Interface edits in a nanobody designed against RQC P-site tRNA stabilizing factor

The target was the RQC P-site tRNA stabilizing factor from Eubacteriales, or possibly one domain of it. The site comprised a short helical segment with neighbouring loop and strand residues, and the binder was a 113-residue nanobody. All structures and binding outcomes were computed, and none was measured experimentally.

Target sequence: MRLDRWLKVSRLIRRRPIATNMCWGGRVKLNDVPAKPSAQVKVGDVIEVNYGRRLLRVQVEMVQESMPPQLAPMMYKVLYEHREPEPLEFYD

Starting binder sequence: EVQLVESGGGVVQPGGSLRLSCVASRIITLSEFMAWYRQTPGNQRDWLATINSDGITAYADSVKGRFTVSRDNAKNTVYLQMNSLRPEDTALYYCRDFLRDYWGQGTLVTVSS

Here is the predicted structure of the unmutated complex.
């Protein structure tokens, strides 16, 4: 299954064109190598997505052409997540 | 200790049917995401079917239309109805609690011609 399609079906990236652009932009790694949107995904692969302020590393649990949104979280297990704090935080 | 116990496996001819059961320990209720997998010797466990707490399901293409997953939360039980069985369905079948990452011991299904 194409990496950009898997990213959409898993809901890690909601729109296919955004997933494709992120792959070409070097923001997606497959098994620690920046991957083309056409890269083939299989169960056990490690995918890392750099959203900018958020970095997500997952292991592929399922490869399916479609998945109901309610079941999409089962397509992967989160291995690591880092989220940068907001640039400004306002406290009383 | 958490246990998932699969049952209902056996020997069946091609085209036959089996119903597998997976009972969760009385200490733990079924989690939101329950799934069935199967494994042949020397291979990874293959995902077959998933059901969430609301009864929403998904199936692997290899079993879609032949297998039906269901759950009975009152009995802490997940079922896998397997119809139109084929020799390639011969495997050890596992139930999984996805969020807790617990697996049962497996129940053997043999489909022989």
């Amino acid at each position: 299954m194409r990496l950009d399609r898997w990213l959409k079906v898993s809901r890690l990236i909601r729109r296919r064109p955004i997933a494709t652009n992120m792959c070409w932009g070097g923001r997606v790694k497959l098994n620690d190598v920046p991957a083309k949107p056409s890269a083939q995904v299989k169960v056990g692969d490690v995918i890392e997505v750099n959203y900018g302020r958020r970095l997500l590393r997952v292991q592929v649990e399922m490869v399916q052409e479609s998945m109901p949104p309610q079941l999409a979280p089962m397509m992967y297990k989160v291995l690591y997540e880092h989220r940068e704090p907001e640039p400004l935080e306002f406290y009383d | 200790e958490v246990q998932l116990v699969e049952s209902g496996g056996g020997v069946v001819q091609p085209g036959g049917s089996l119903r597998l059961s997976c009972v969760a320990s009385r200490i733990i209720t079924l989690s939101e995401f329950m799934a069935w997998y199967r494994q042949t010797p020397g291979n990874q466990r293959d995902w077959l079917a998933t059901i969430n707490s609301d009864g929403i399901t998904a199936y692997a293409d290899s079993v879609k239309g032949r297998f039906t997953v269901s759950r009975d939360n009152a009995k802490n039980t997940v079922y896998l109805q397997m119809n139109s069985l084929r020799p390639e369905d011969t495997a050890l079948y596992y139930c999984r609690d996805f969020l807790r990452d617990y697996w049962g011991q497996g129940t053997l299904v043999t489909v022989s011609s």

Numbering ran sequentially along each chain, not by an antibody scheme. Initially, binder Phe33 in CDR1 and Thr50, Asn52, Ile56 and Ala58 in CDR2 covered a largely nonpolar target patch of Met67, Pro68, Gln70, Leu71 and Met74. Framework Trp47 lay against target Met62 and Gln64. In CDR3, Arg96 formed a salt bridge with target Glu61 near the like-charged Lys77, while Phe98 contacted target Glu61, Met74 and Lys77.

In trial 1, N52H/I56P sharply lowered predicted affinity relative to the starting design. Binder Asn52 had contacted target Leu71, and Ile56 had covered target Pro68, Gln70 and Leu71. The variant could not be placed reliably on the target. Proline may have distorted CDR2, but neither edit was tested alone.

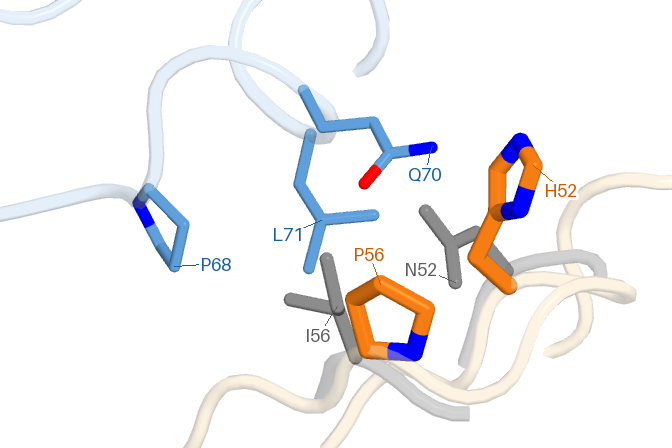
N52H/I56P is shown with old side chains in gray, new ones in orange, and target Pro68, Gln70 and Leu71 in blue. Here and below, any dashes link polar atoms that lie close in one sampled model; only those that persist from model to model count as bonds in the text.

In trial 2, F33H/I56M left the nanobody a much weaker predicted binder. No dependable complex emerged. A more polar ring may have suited target Leu71 and Met74 less well than binder Phe33, or flexible methionine may have fitted less snugly than binder Ile56.

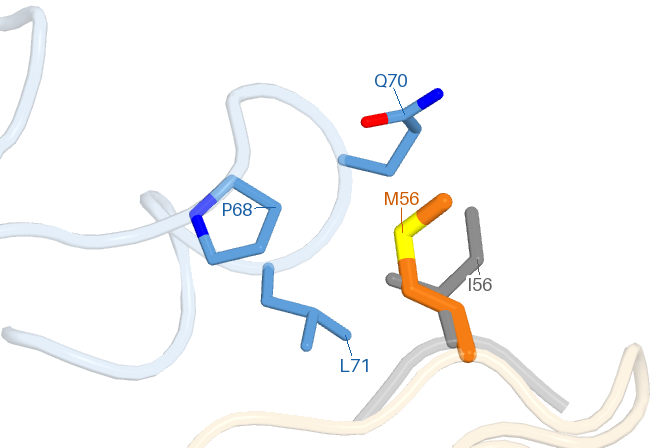
I56M is shown beside target Pro68, Gln70 and Leu71.

The A58V variant of trial 3 was predicted to bind far worse and was dropped. Binder Ala58 had rested against target Met67. The site may have lacked room for a branched side chain, although the variant's placement was too uncertain to confirm this.

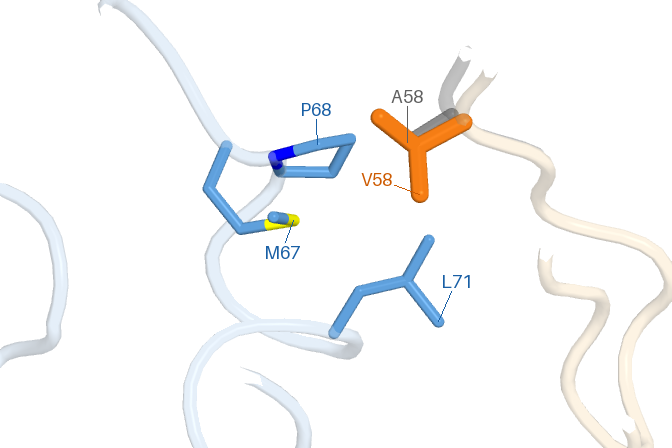
A58V is shown with target Met67, Pro68 and Leu71.

In trial 4, D101N greatly lowered predicted affinity. Binder Asp101 in CDR3 had only grazed target Lys77, yet its neutral counterpart gave no reliable binding geometry. Lost electrostatic attraction was plausible, but so slight a contact did not explain the size of the effect.

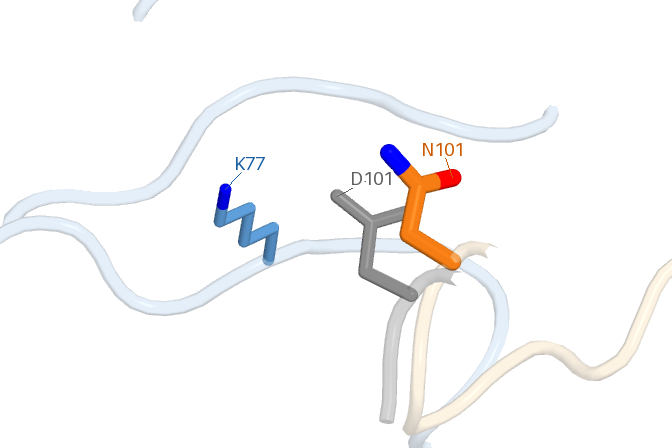
D101N is shown near target Lys77.

In trial 5, F33Y/F98K made the nanobody a stronger predicted binder, and both edits were carried forward. Binder Tyr33 kept the contacts with target Leu71 and Met74, reached Pro73 and hydrogen-bonded to the Gln70 backbone. Binder Lys98 stayed against target Met74, formed a salt bridge with Glu61 and hydrogen-bonded to the backbones of Pro73 and Tyr76. Binder Ala58 also gained target Pro68, and binder Arg96 no longer sat near target Lys77. Both new side chains added polar bonds while retaining nonpolar contact, so either could have contributed.

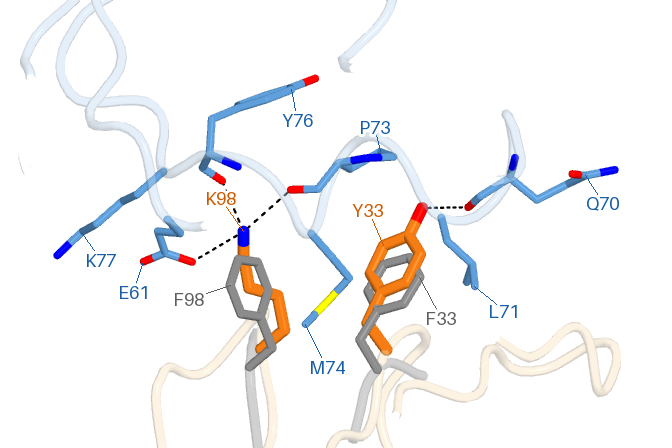
F33Y/F98K is shown with target Glu61, Gln70, Leu71, Pro73, Met74 and Tyr76.

The R96H/K98V variant of trial 6 was dropped, with far worse predicted binding than the best design so far. Binder Arg96 and Lys98 had both paired with target Glu61. Their replacements yielded no credible complex, possibly because that carboxylate had lost its positive partners.

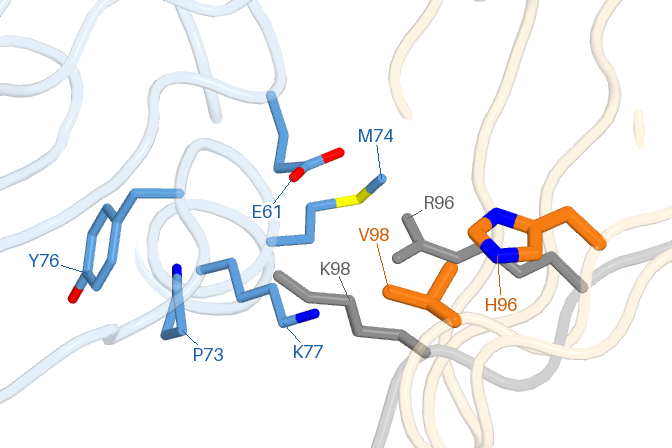
R96H/K98V is shown with target Glu61, Met74 and Lys77.

In trial 7, R96D/K98R steeply lowered computed affinity. The bound arrangement was uncertain. Arginine preserved the charge at binder position 98, but aspartate reversed it at 96, where repulsion from target Glu61 may have replaced the salt bridge.

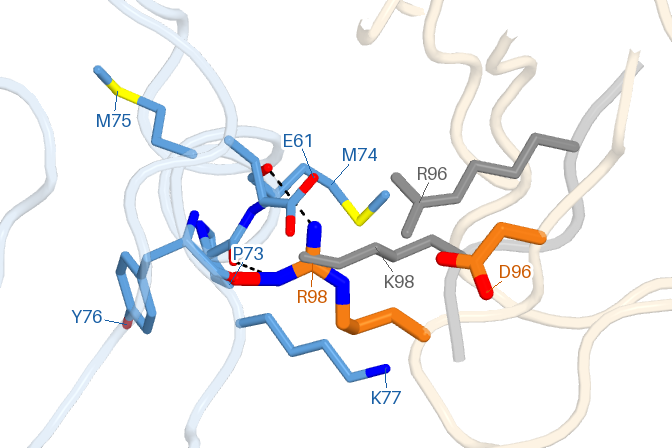
R96D/K98R is shown beside target Glu61, Met74 and Lys77.

In trial 8, T50P produced a stronger predicted binder and was retained. Like threonine, binder Pro50 contacted target Leu71 and Met74, but it also reached Met62. The binder's Tyr59 gained a backbone hydrogen bond to target Gln64, and its Asp101 a salt bridge with target Lys77. In exchange, binder Tyr33 lost its bond to target Gln70 and its contact with Leu71, and binder Trp47 left target Met67. The compact, nonpolar ring may have suited the flanking methionines while reseating CDR2.

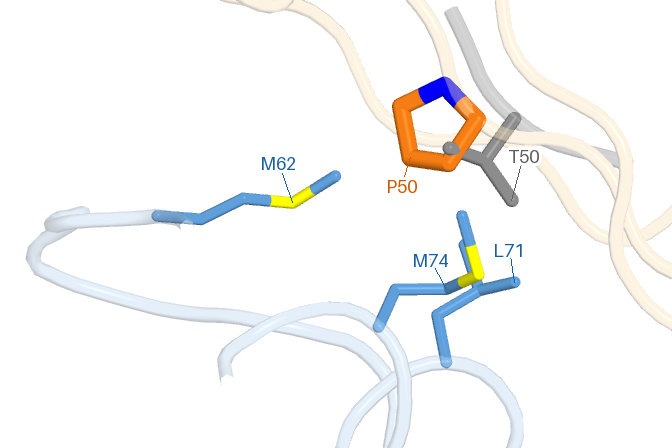
T50P is shown with target Met62, Leu71 and Met74.

The T57S/K98F variant of trial 9 was predicted to bind better and became the best design so far. Binder position 57 remained at the margin of target Pro68 and Leu71. The restored Phe98 traded lysine's polar bonds for packing against target Glu61, Met74 and Lys77 and a backbone hydrogen bond to Lys77. The gain came although target Lys77 lost its salt bridge with binder Asp101 and again lay near binder Arg96. Binder Pro50 and Ala58 also lost target Leu71 and Met67, respectively. Aromatic packing may have outweighed these costs, but a contribution from Ser57 could not be excluded.

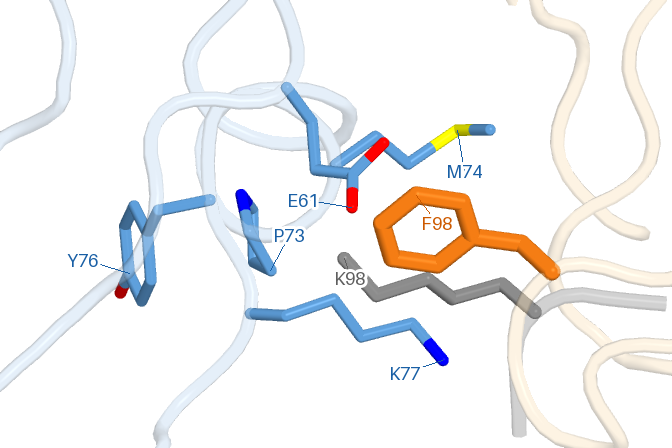
K98F is shown with target Glu61, Pro73, Met74, Tyr76 and Lys77.

In trial 10, Y33G/I51L lowered predicted affinity relative to the best design so far. Binder Tyr33 had covered target Pro73 and Met74, whereas glycine scarcely reached Met74. Binder position 51 was peripheral with either side chain, making removal of the ring the likelier cause.

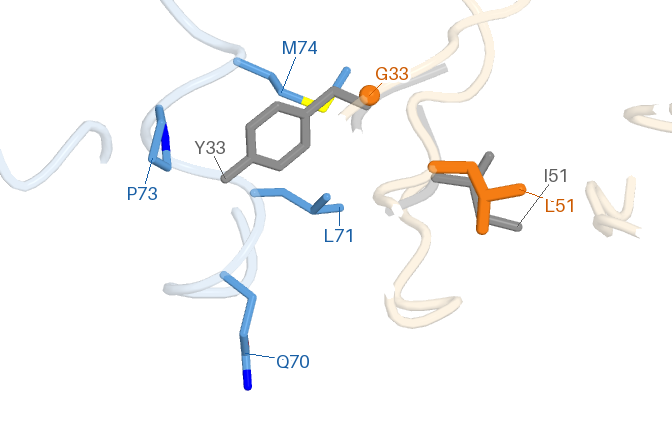
Y33G/I51L is shown beside target Gln70, Leu71, Pro73 and Met74.

In trial 11, F98L left a much weaker predicted binder. Binder Leu98 kept target Met74 but lost Glu61 and Lys77, including the backbone hydrogen bond. Separation of binder Arg96 from target Lys77 did not compensate. Hydrophobicity alone therefore seemed insufficient, and leucine probably lacked the reach to span this surface.

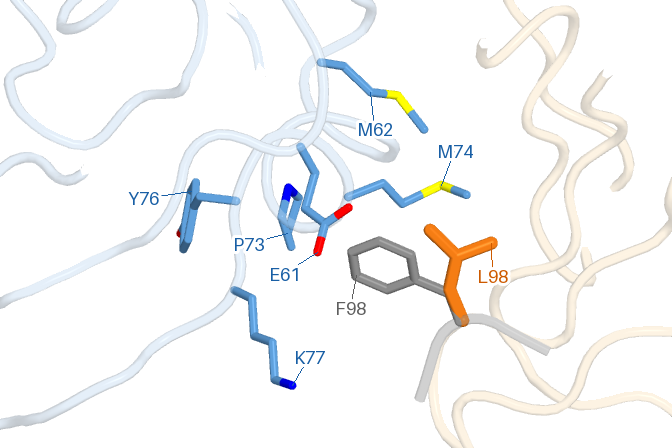
F98L is shown with target Glu61, Met74 and Lys77.

The I56V/D101L variant of trial 12 bound worse in the prediction and was dropped. Binder Val56 preserved the contacts with target Pro68, Gln70 and Leu71, while Leu101 made no lasting contact. Binder Phe98 lost target Glu61 and its hydrogen bond to Lys77. These changes pointed toward a disturbed CDR3 without isolating the cause.

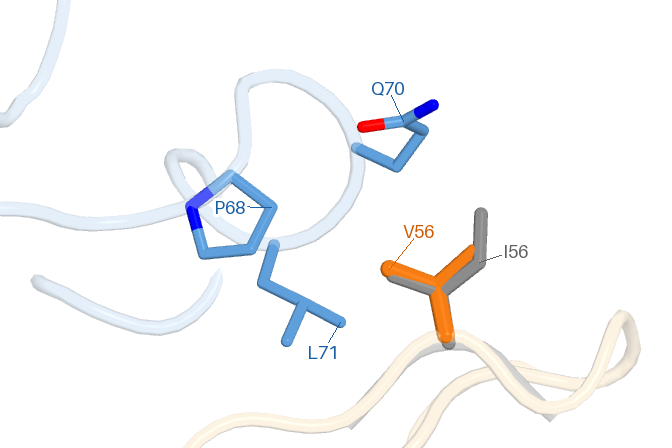
I56V is shown beside target Pro68, Gln70 and Leu71.

In trial 13, A35I/I56E reduced computed affinity. Binder Ile35 engaged target Met74 more fully than alanine had, and binder Ala58 regained target Met67. However, binder Glu56 lost target Gln70 and placed a charge against the nonpolar Pro68 and Leu71, which may have cost more than the added packing returned.

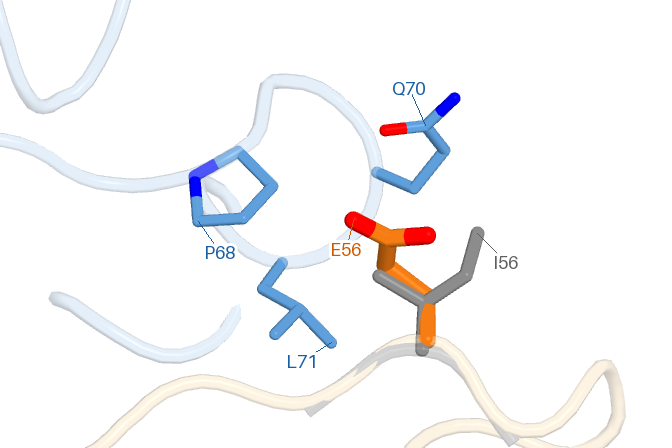
I56E is shown with target Pro68, Gln70 and Leu71.

In trial 14, Y59P/R96K yielded a weaker predicted binder. Binder Pro59, which lacks an amide hydrogen, lost the backbone bond to target Gln64, although the binder's Asp61 formed one instead. Binder Lys96 preserved the salt bridge with target Glu61. Target Lys77 paired with binder Asp101 but lost its packing and hydrogen bond with binder Phe98. The new polar contacts apparently did not replace the old arrangement.

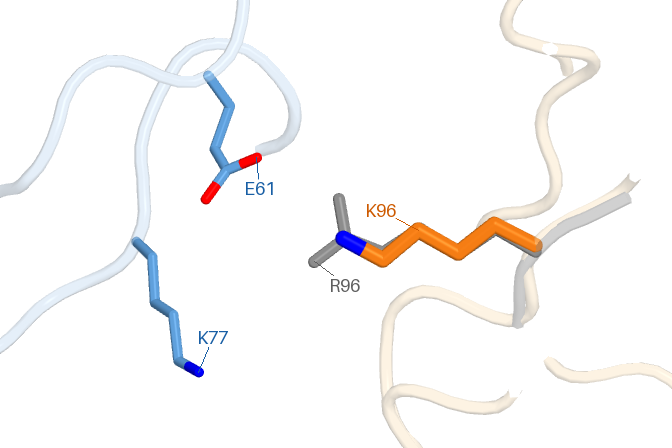
R96K is shown near target Glu61 and Lys77.

The P50L variant of trial 15 was predicted to bind far worse and was discarded. Binder Leu50 kept target Met62 and Met74 and added Leu71, and other binder residues also gained nonpolar contacts. However, binder Phe98 lost its packing and hydrogen bond with target Lys77 while picking up Met62. The bulkier residue may have displaced the interface from its preferred fit.

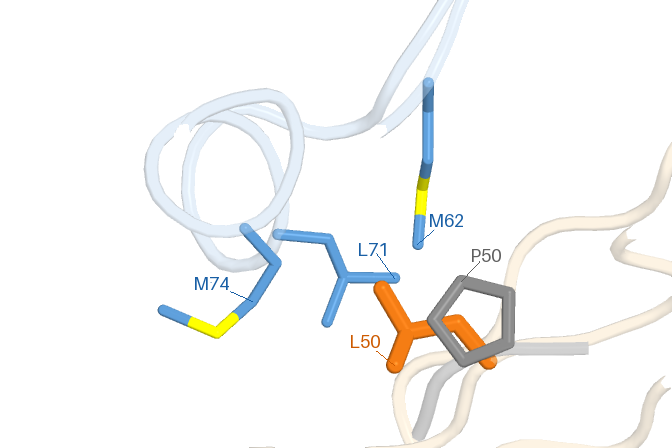
P50L is shown beside target Met62, Leu71 and Met74.

In trial 16, the reversion P50T sharply lowered predicted affinity. Binder Thr50 kept target Met74 but exchanged Met62 for Leu71, and the backbone bond from binder Tyr59 to target Gln64 disappeared. This mirrored trial 8 and supported a role for proline in positioning CDR2.

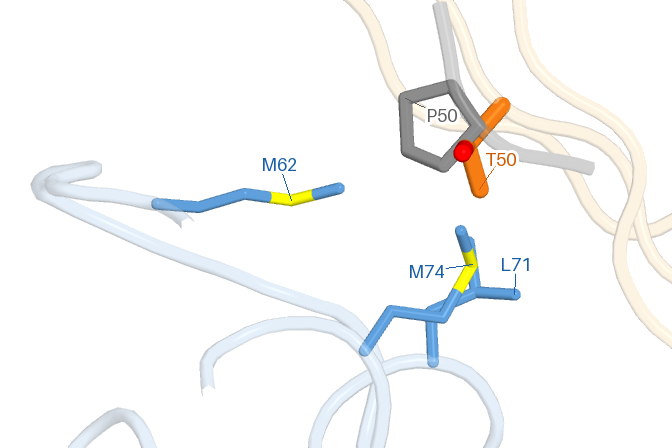
P50T is shown with target Met62, Leu71 and Met74.

In trial 17, Y33S/S57D left the nanobody a weaker predicted binder. Binder Ser33 retained target Met74 but not Pro73, while Asp57 remained at the edge of the interface. Lost coverage of the helix was a plausible cause, though the added charge may also have mattered.

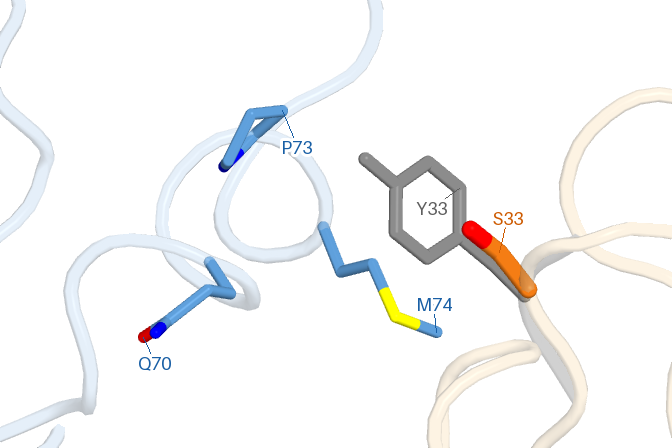
Y33S is shown beside target Gln70, Pro73 and Met74.

The I56Y/F98Q variant of trial 18 was dropped for worse predicted binding. Binder Tyr56 gained a hydrogen bond to target Gln70 but lost Pro68. Binder Gln98 contacted target Met74 and bonded to its backbone, but gave up Glu61 and Lys77. The new hydrogen bonds seemed not to offset the lost packing.

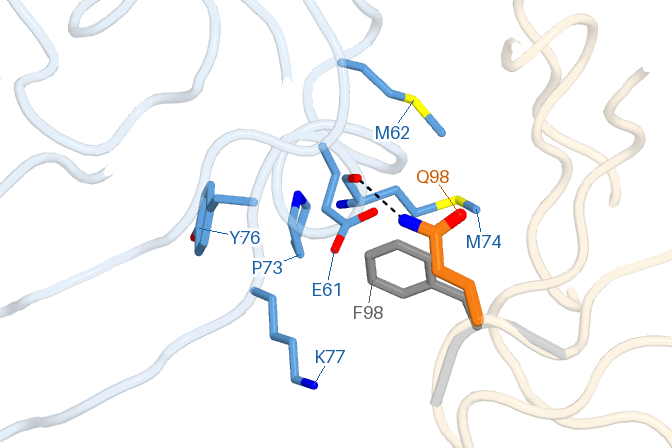
F98Q is shown with target Glu61, Met74 and Lys77.

In trial 19, Y33K/F98W kept predicted affinity about level with the best design so far and was not adopted. Binder Lys33 held target Met74 but lost Pro73. Binder Trp98 exchanged target Glu61 for Tyr76 while preserving Met74, Lys77 and the backbone hydrogen bond, and binder Ala58 regained target Met67. Both edits may have been tolerated, or their effects may have cancelled.

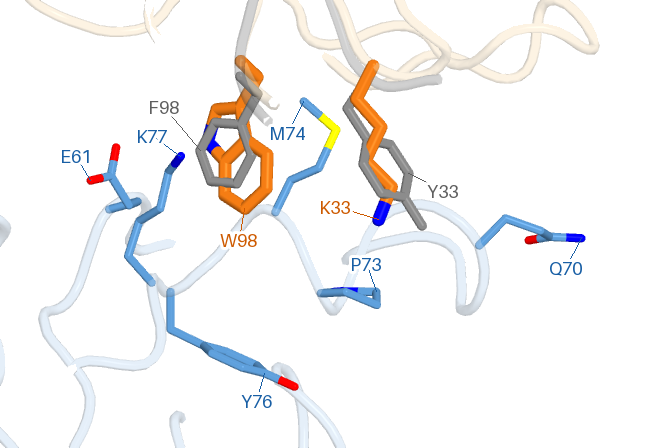
Y33K/F98W is shown with target Glu61, Pro73, Met74, Tyr76 and Lys77.

The best design overall came from trial 9 and carried F33Y/T50P/T57S, with position 98 restored to phenylalanine. It was predicted to bind far better than the starting design, and its interface was modelled with confidence.

Final binder sequence: EVQLVESGGGVVQPGGSLRLSCVASRIITLSEYMAWYRQTPGNQRDWLAPINSDGISAYADSVKGRFTVSRDNAKNTVYLQMNSLRPEDTALYYCRDFLRDYWGQGTLVTVSS

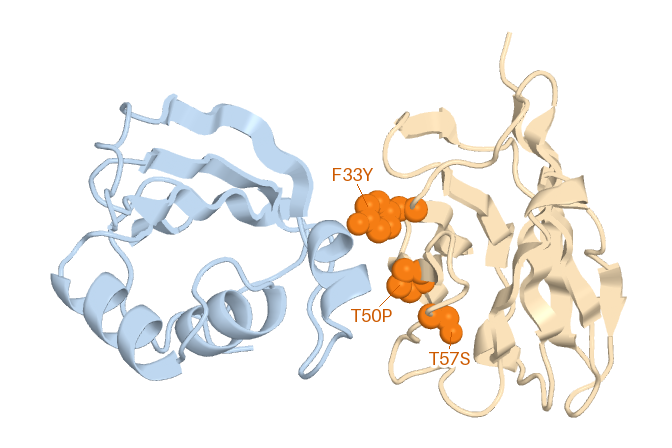
The final complex is shown with the target in pale blue, the binder in pale orange and side chains that differ from the start as orange spheres.

Overall, the predictions favored a closely fitted, largely nonpolar surface around target Met74. The clearest preference was for proline at binder position 50, against target Met62 and Met74. Position 98 favored a side chain long enough to reach target Tyr76 or Lys77. Phenylalanine served in the best design, while tryptophan and lysine were accommodated in paired edits. Tyrosine at binder position 33 covered target Pro73 and Met74, and isoleucine at 56 covered target Pro68, Gln70 and Leu71, although both preferences rested on combined edits. Binder Trp47 and Asn52 supplied further packing, and polar anchors linked binder Arg96 to target Glu61 and the binder's Tyr59 backbone to target Gln64.

Single edits to the binder argued against threonine or leucine at 50, valine at 58, leucine at 98 and a neutral amide in place of Asp101. Paired edits argued, less directly, against very small residues at 33, proline or a negative charge at 56, and loss of the positive charge at 96. The predictions favored preserving the fit across target Glu61, Met62, Met74 and Lys77 over adding contacts at its expense.